The binder covers a surface of strands, loops and a short helical stretch on a RelE/ParE family toxin, part of a type II toxin-antitoxin system from Atopobiaceae. All structures and changes in binding described here are computed, not measured.

Target: MELVWSPVAVDELNAGADCIESELASPMAARRLVDSVVEKAQLFADALGAGMALRTLNGVDTGYRYMLSGNWMVFLKRYNGRALVVRVLCAKSDYMKTLFGEASG

Starting binder: MSKEEKLKKLFEEEFGEFIKTLDPSERKFFENLVDVLFEAFLELLEEGKITFEEVKQEAQQIVKRFKEELKKNR

This is the structural model for those sequences.
Amino acid sequence: MELVWSPVAVDELNAGADCIESELASPMAARRLVDSVVEKAQLFADALGAGMALRTLNGVDTGYRYMLSGNWMVFLKRYNGRALVVRVLCAKSDYMKTLFGEASG
Amino acid sequence: MSKEEKLKKLFEEEFGEFIKTLDPSERKFFENLVDVLFEAFLELLEEGKITFEEVKQEAQQIVKRFKEELKKNR
């Protein structure tokens, strides 16, 4: 499936480099992590229906999918036959994995 | 009031005080997450797939889970 990035998601990806740069102390390493997120997002988009679904407590599928990569959380959805990257969030800890990894309802 | 305006008010009521308790990095992350949730819930509300009461319950549970995770990591 073709991957398309919202303007906001592009801005967030670029700004998220600052989120991880202080941990890596290297602009080159931060760029490599950004490139890895982009590559993973493409792989996730190719299997979008098999990805992690963002669901309500009652099990209602929001239509959003999400992918976790290190400190990154990437939200995607199907839009006009394409995988649209809606938002790219970066956090300094693994709590976002616990919040969404345990949310079965 | 439109569904969008009503949802914005609900989000301010449910998330507003909690956001004030967060450190700057936690706040930035949570605010961005809330933006995703806003669009997702608005779409579901417009499609008639959830109610505002269900959204309120979702918001309350999200705050509860985030508080619990912060306690573990602080």

Mutations are always in the binder, and each variant is built on and compared with the best design so far.

## Variant 1

Leu37 grazes the target's Leu54, Ala40 rests on its Thr62 and Tyr64, and Glu58 contacts its Thr56 and Leu57. After Leu37Ile + Ala40Ile + Glu58Arg, how well does the binder bind?

Result: Less well, by prediction. Arg58 lacks the glutamate's hydrogen bond to the target's Leu57 backbone, and the binder loses contact with the target's Val60. The bulkier Ile40 may push the surfaces apart.

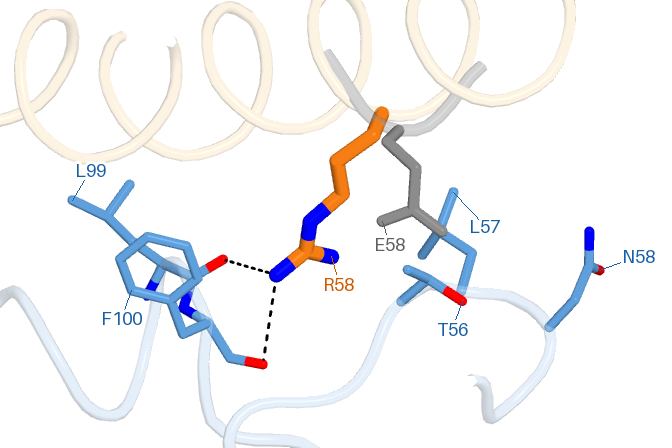
Glu58Arg near the target's Thr56 and Leu57, with the old side chain gray, the new one orange and target residues blue. Each close-up shows one of several predicted models, with close polar atoms joined by dashes; the description keeps to bonds found in a majority of the models.

## Variant 2

Val36 sits against the target's Tyr64, Phe75 and Arg87, while Glu54 hydrogen-bonds to its Asn58. Is Val36Leu + Glu54Ala a tighter or looser binder?

Result: Neither; predicted affinity is about level. Leu36 keeps the same partners, so a slightly larger aliphatic group seems to fit. Ala54 loses contact and binder Asp35 loses its salt bridge to the target's Arg87, at no evident net cost.

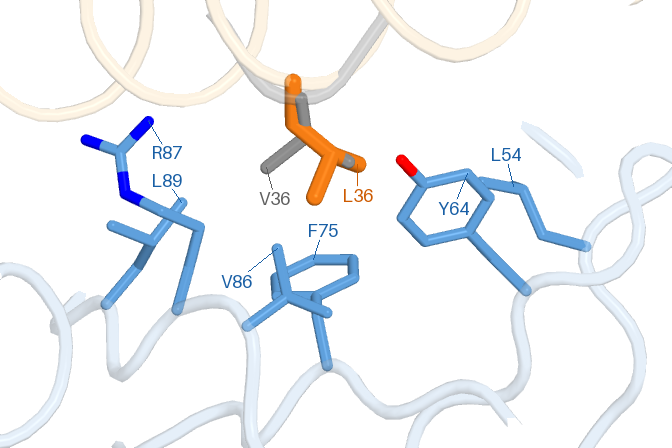
Val36Leu beside the target's Tyr64, Phe75 and Arg87.

## Variant 3

Leu33 touches the target's Phe75 and Phe100, Leu44 its Val60 and Thr62, and Glu69 its Tyr95 and Leu99. Would Leu33Ile + Leu44Phe + Glu69Tyr outcompete the best design so far?

Result: No, it is predicted to lose badly. The complex cannot be modelled reliably, so contacts offer no explanation, though two new rings may be hard to accommodate.

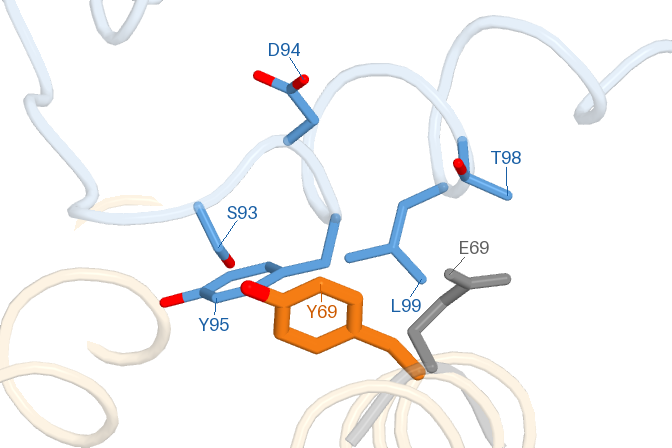
Glu69Tyr near the target's Tyr95 and Leu99, with the variant overlaid on the earlier design's pose.

## Variant 4

Ile50, in a binder loop, leans on the target's Val60. Glu58 lies against the target's Thr56 and Leu57, hydrogen-bonding to the latter's backbone. How does Ile50Ala + Glu58Ser fare?

Result: It probably binds better in the model, and both mutations carry forward. Ala50 leaves the interface, while Ser58 keeps the backbone bond. Binder Leu37, Phe41 and Glu43 gain contacts with the target's Leu54, Thr62 and Tyr64, respectively. Smaller side chains may let the helices settle closer.

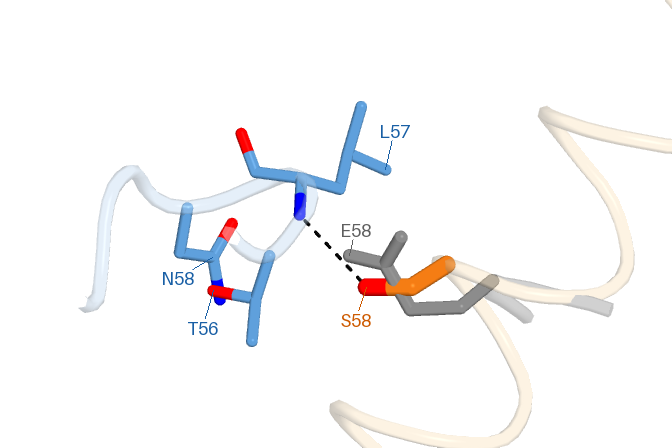
Glu58Ser beside the target's Thr56, Leu57 and Asn58.

## Variant 5

Phe29 nestles among the target's Met73, Leu89, Cys90, Ala91 and Met96. Asn32 hydrogen-bonds to the target's Arg87, and Glu69 touches its Tyr95 and Thr98. Does Phe29Leu + Asn32Gly + Glu69Val tighten or loosen binding?

Result: It loosens predicted binding. Leu29 reaches only the target's Leu89 and Tyr95, Gly32 barely makes contact, and Val69 adds its Leu99. Leucine plausibly underfills the ring's hydrophobic site.

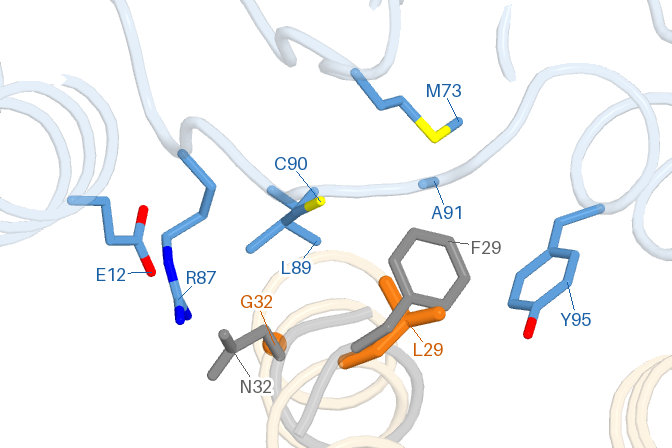
Phe29Leu + Asn32Gly near the target's Met73, Arg87 and Leu89.

## Variant 6

Glu26 and Asn73 both meet the target's Tyr95, and Leu44 covers its Val60 and Thr62. Would Glu26Asp + Leu44Pro + Asn73Ser win a competition for the target?

Result: No, it is expected to lose. Asp26 keeps a hydrogen bond to the target's Tyr95, but Ser73 disengages and Pro44 retains only its Thr62. Proline may distort the second helix, since neighboring Glu43 loses its bonds to the target's Tyr64 and Lys77.

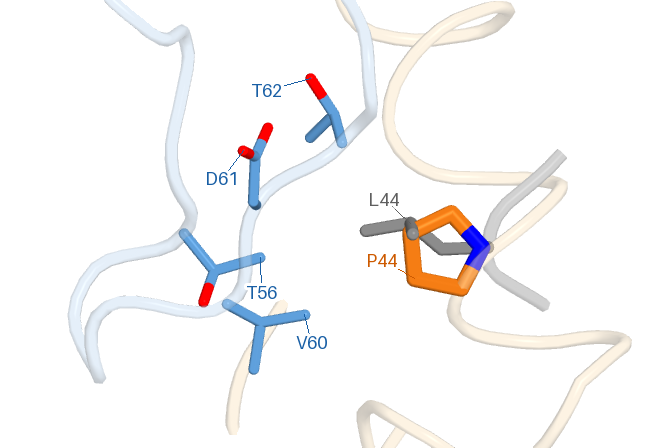
Leu44Pro beside the target's Val60 and Thr62.

## Variant 7

Ala40 faces the target's Thr62 and Tyr64, and Leu70 its Tyr95. What happens to binding after Ala40Gly + Leu70Phe?

Result: It is predicted to be far weaker, with no dependable bound structure. Glycine removes a packing methyl group and may loosen the helix, while phenylalanine may crowd its neighbors; the effects cannot be separated.

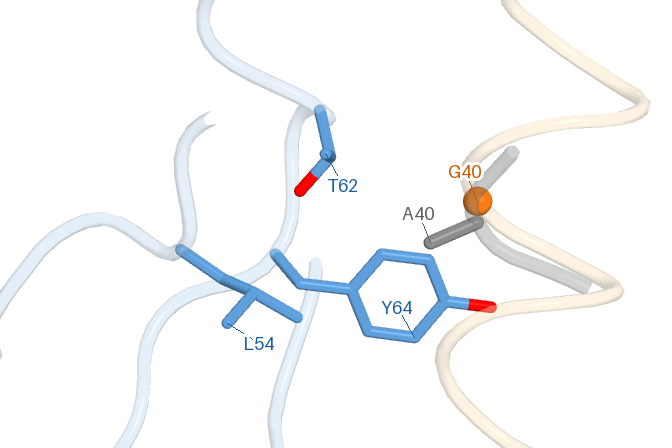
Ala40Gly near the target's Leu54, Thr62 and Tyr64.

## Variant 8

Asn32 bonds to the target's Arg87, Glu54 to its Thr56, and Glu69 lies on its Tyr95 and Thr98. Is Asn32Ser + Glu54Ala + Glu69Phe tighter or looser?

Result: Looser, as modelled. Both hydrogen bonds disappear. Phe69 spreads onto the target's Ser93 and Asp94, but binder Phe29 slips off the target's Met73 and Cys90. The added ring may disturb more useful packing nearby.

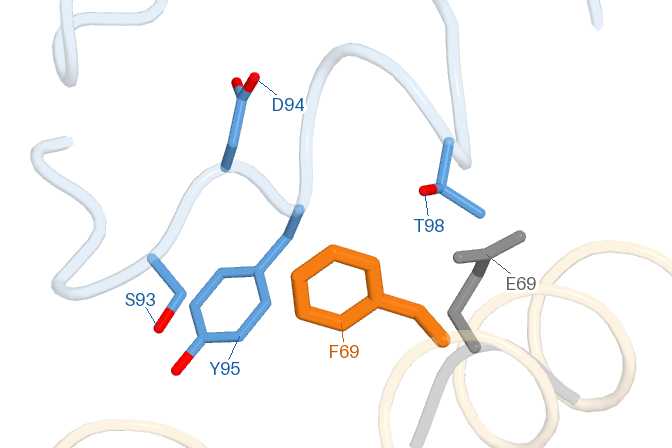
Glu69Phe beside the target's Ser93, Asp94, Tyr95 and Thr98.

## Variant 9

Asn32 contacts the target's Arg87 and Leu89, Leu33 its Phe75 and Phe100, and Glu54 its Thr56 and Asn58. Would Asn32Gly + Leu33Ile + Glu54Asp outcompete the best design so far?

Result: Yes, the prediction favors it, and all three mutations carry forward. Gly32 gives up a hydrogen bond, but Ile33 adds the target's Leu89 and Leu99, and Asp54 hydrogen-bonds to both its Thr56 and Asn58. Binder Ile62 also reaches the target's Phe100. Fuller hydrophobic packing and a better-placed carboxylate may both contribute.

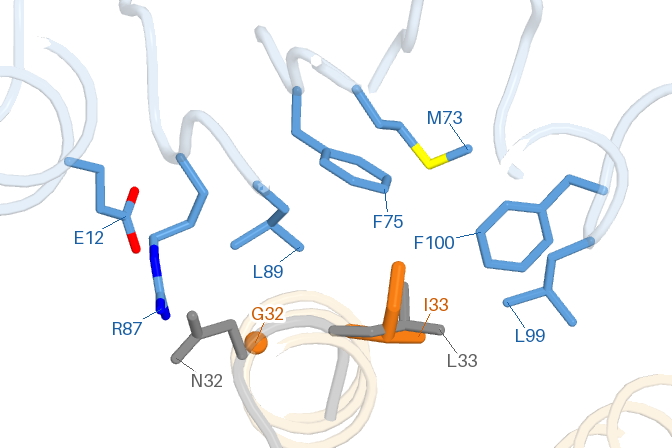
Leu33Ile + Asn32Gly near the target's Phe75, Leu89, Leu99 and Phe100.

## Variant 10

Phe15 and Ile19, in the first helix, have no lasting target contact, while Gly32 skims the target's Arg87 and Leu89. How well does Phe15Tyr + Ile19Val + Gly32Asp bind?

Result: Probably less well, the model suggests. Asp32 forms a salt bridge with the target's Arg87, yet binder Ile33 loses the target's Leu99. The charge pair may come at the expense of packing, or the first-helix mutations may unsettle the fold.

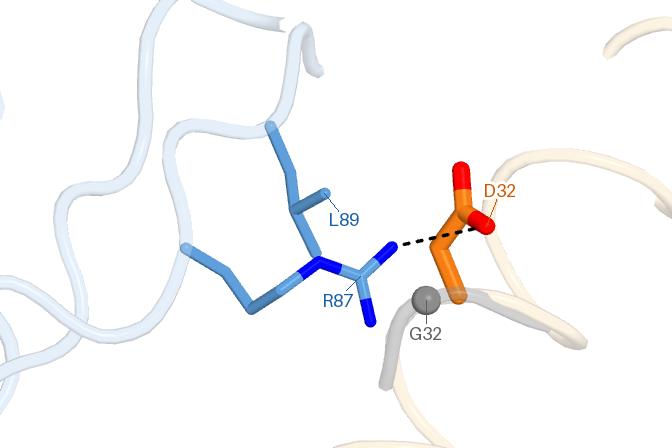
Gly32Asp beside the target's Arg87 and Leu89.

## Variant 11

Ser25 touches the target's Lys92, Phe29 its Met73, Leu89, Ala91 and Met96, and Glu69 its Tyr95. Does Ser25Ala + Phe29Leu + Glu69His grip more tightly or more loosely?

Result: More loosely, by prediction. Ala25 keeps its partner and His69 gains some, but Leu29 misses both target methionines, and binder Ile33 and Ile62 lose hydrophobic contacts. The missing ring is again a plausible cause.

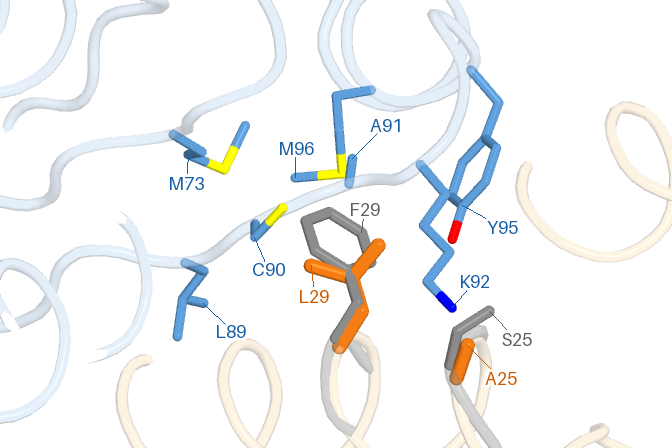
Phe29Leu + Ser25Ala near the target's Met73, Lys92 and Met96.

## Variant 12

Val36 fits against the target's Tyr64, Phe75 and Arg87, and Phe66 against its Tyr95, Met96 and Leu99. Could Val36Tyr + Phe66Ile displace the best design so far?

Result: No, it is expected to lose by a wide margin. Tyr36 trades the target's Arg87 for its Leu54 and a hydrogen bond to its Arg65 backbone, while Ile66 keeps only its Leu99. Tyrosine may be oversized here, and branched isoleucine may fit its own site poorly.

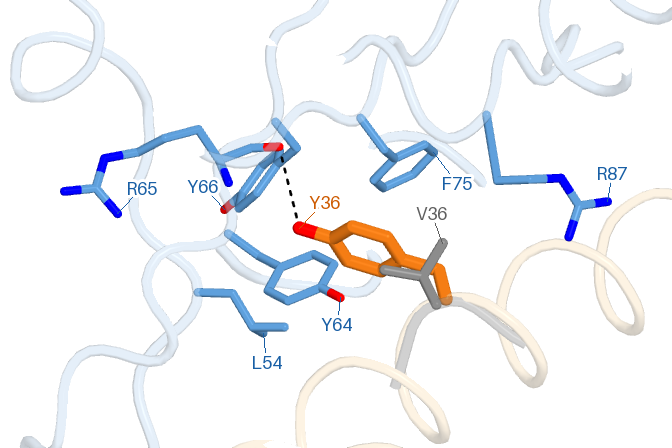
Val36Tyr among the target's Leu54, Tyr64, Arg65 and Phe75.

## Variant 13

Phe29 lies between the target's Met73 and Met96, Val36 on its Tyr64, Phe75 and Arg87, and Lys72 has no regular partner. Where does Phe29Arg + Val36Ile + Lys72Arg leave binding?

Result: Much weaker, as computed. Ile36 keeps its contacts and Arg72 makes none, but Arg29 only brushes the target, and binder Ile33 loses the target's Phe75, Leu89 and Phe100. A charge in this hydrophobic site likely disrupts the surrounding packing.

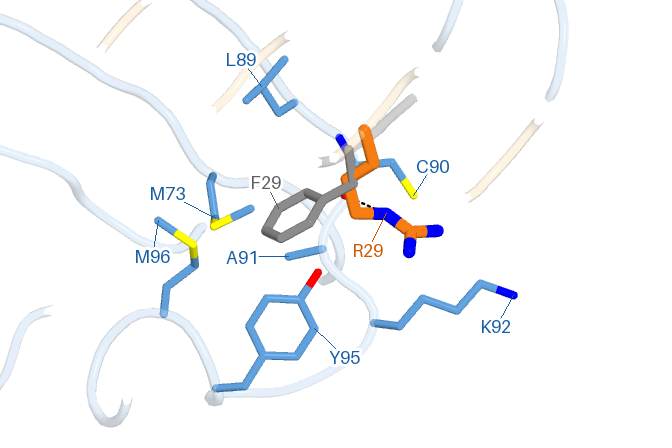
Phe29Arg near the target's Met73, Cys90, Lys92 and Tyr95.

## Variant 14

Leu37 meets the target's Leu54, Phe41 its Thr56 and Thr62, and Asp54 bonds to its Thr56 and Asn58. Is Leu37Val + Phe41His + Asp54Ala a tighter or looser binder?

Result: Looser, in the prediction. Val37 switches to the target's Phe100, His41 keeps only its Thr56, and Ala54 forms neither hydrogen bond. Together these losses probably weaken the hold on the target's loop.

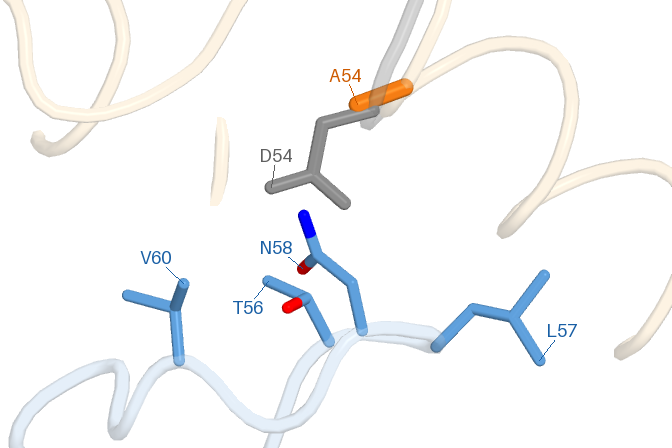
Asp54Ala beside the target's Thr56 and Asn58.

## Variant 15

Phe29 occupies the site around the target's Leu89, Ala40 adjoins its Thr62 and Tyr64, and Leu70 its Tyr95. Would Phe29Ile + Ala40Phe + Leu70Thr outcompete the best design so far?

Result: No, it is predicted to fall far behind, and no trustworthy binding geometry emerges. Losing one ring while forcing another into an alanine's space could explain this, though no contacts confirm it.

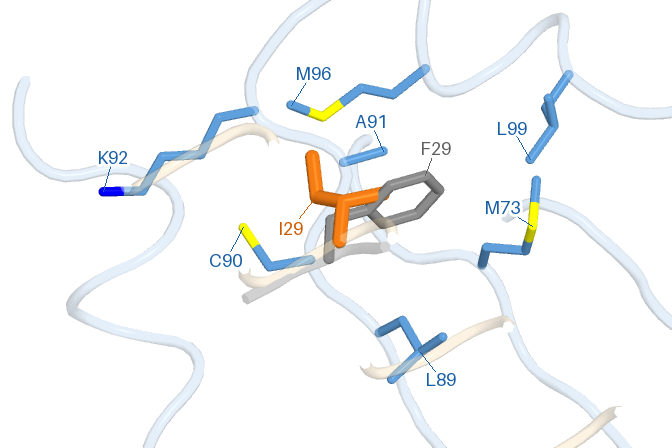
Phe29Ile near the target's Met73, Leu89 and Met96, with the variant superimposed on the earlier design's pose.

## Variant 16

Glu39 grazes the target's Tyr64, and Phe66 lies on its Tyr95, Met96 and Leu99. After Glu39Gln + Phe66Gln, how well does the binder bind?

Result: About as well, by prediction, so neither mutation is kept. Gln39 stays peripheral. Gln66 still contacts the target's Tyr95 and Leu99 and hydrogen-bonds to the Tyr95 backbone, while binder Phe30 picks up the target's Met96. These gains may offset the lost ring.

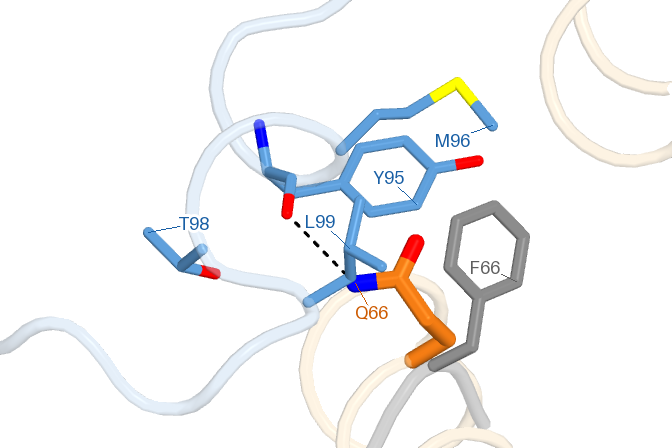
Phe66Gln beside the target's Tyr95, Met96 and Leu99.

## What does this target want from a binder?

The best design overall is variant 9, carrying Asn32Gly + Leu33Ile + Ile50Ala + Glu54Asp + Glu58Ser. It is predicted to bind far better than the starting design.

Final binder: MSKEEKLKKLFEEEFGEFIKTLDPSERKFFEGIVDVLFEAFLELLEEGKATFEDVKQSAQQIVKRFKEELKKNR

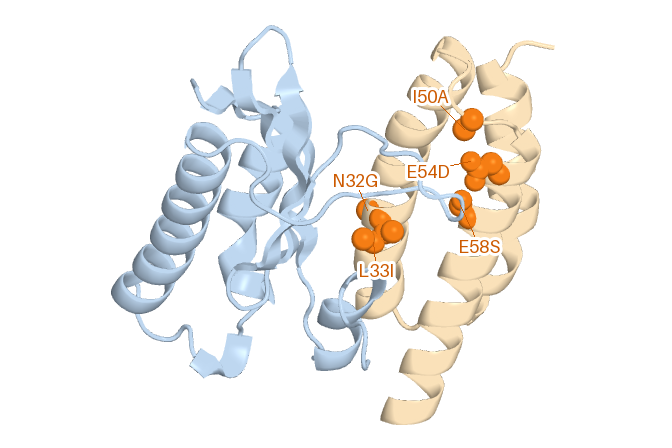
The final complex, with the target pale blue, the binder pale orange and side chains that differ from the start as orange spheres.

Mutations always came in groups, so preferences at single positions are inferences. Along the binder's second helix, the predictions favor an aromatic Phe29 against the target's Met73, Leu89 and Met96, a branched Ile33 against its Phe75, Leu99 and Phe100, a modest aliphatic residue at 36, and a small Ala40. Binder Leu37, Phe41 and Leu44 extend the packing, flanked by salt bridges from Asp35 and Glu43 to the target's Arg87 and Lys77.

In the third helix, they favor short polar side chains, Asp54 and Ser58, that hydrogen-bond to the target's loop from Thr56 to Asn58. Binder position 66 appears to accept phenylalanine or glutamine against the target's Tyr95 and Leu99.

They disfavor aliphatic or charged replacements for binder Phe29, tyrosine at 36, glycine or bulk at 40, proline at 44 and rings at 69. An added salt bridge or hydrogen bond does not appear to repay the loss of hydrophobic packing around Ile33.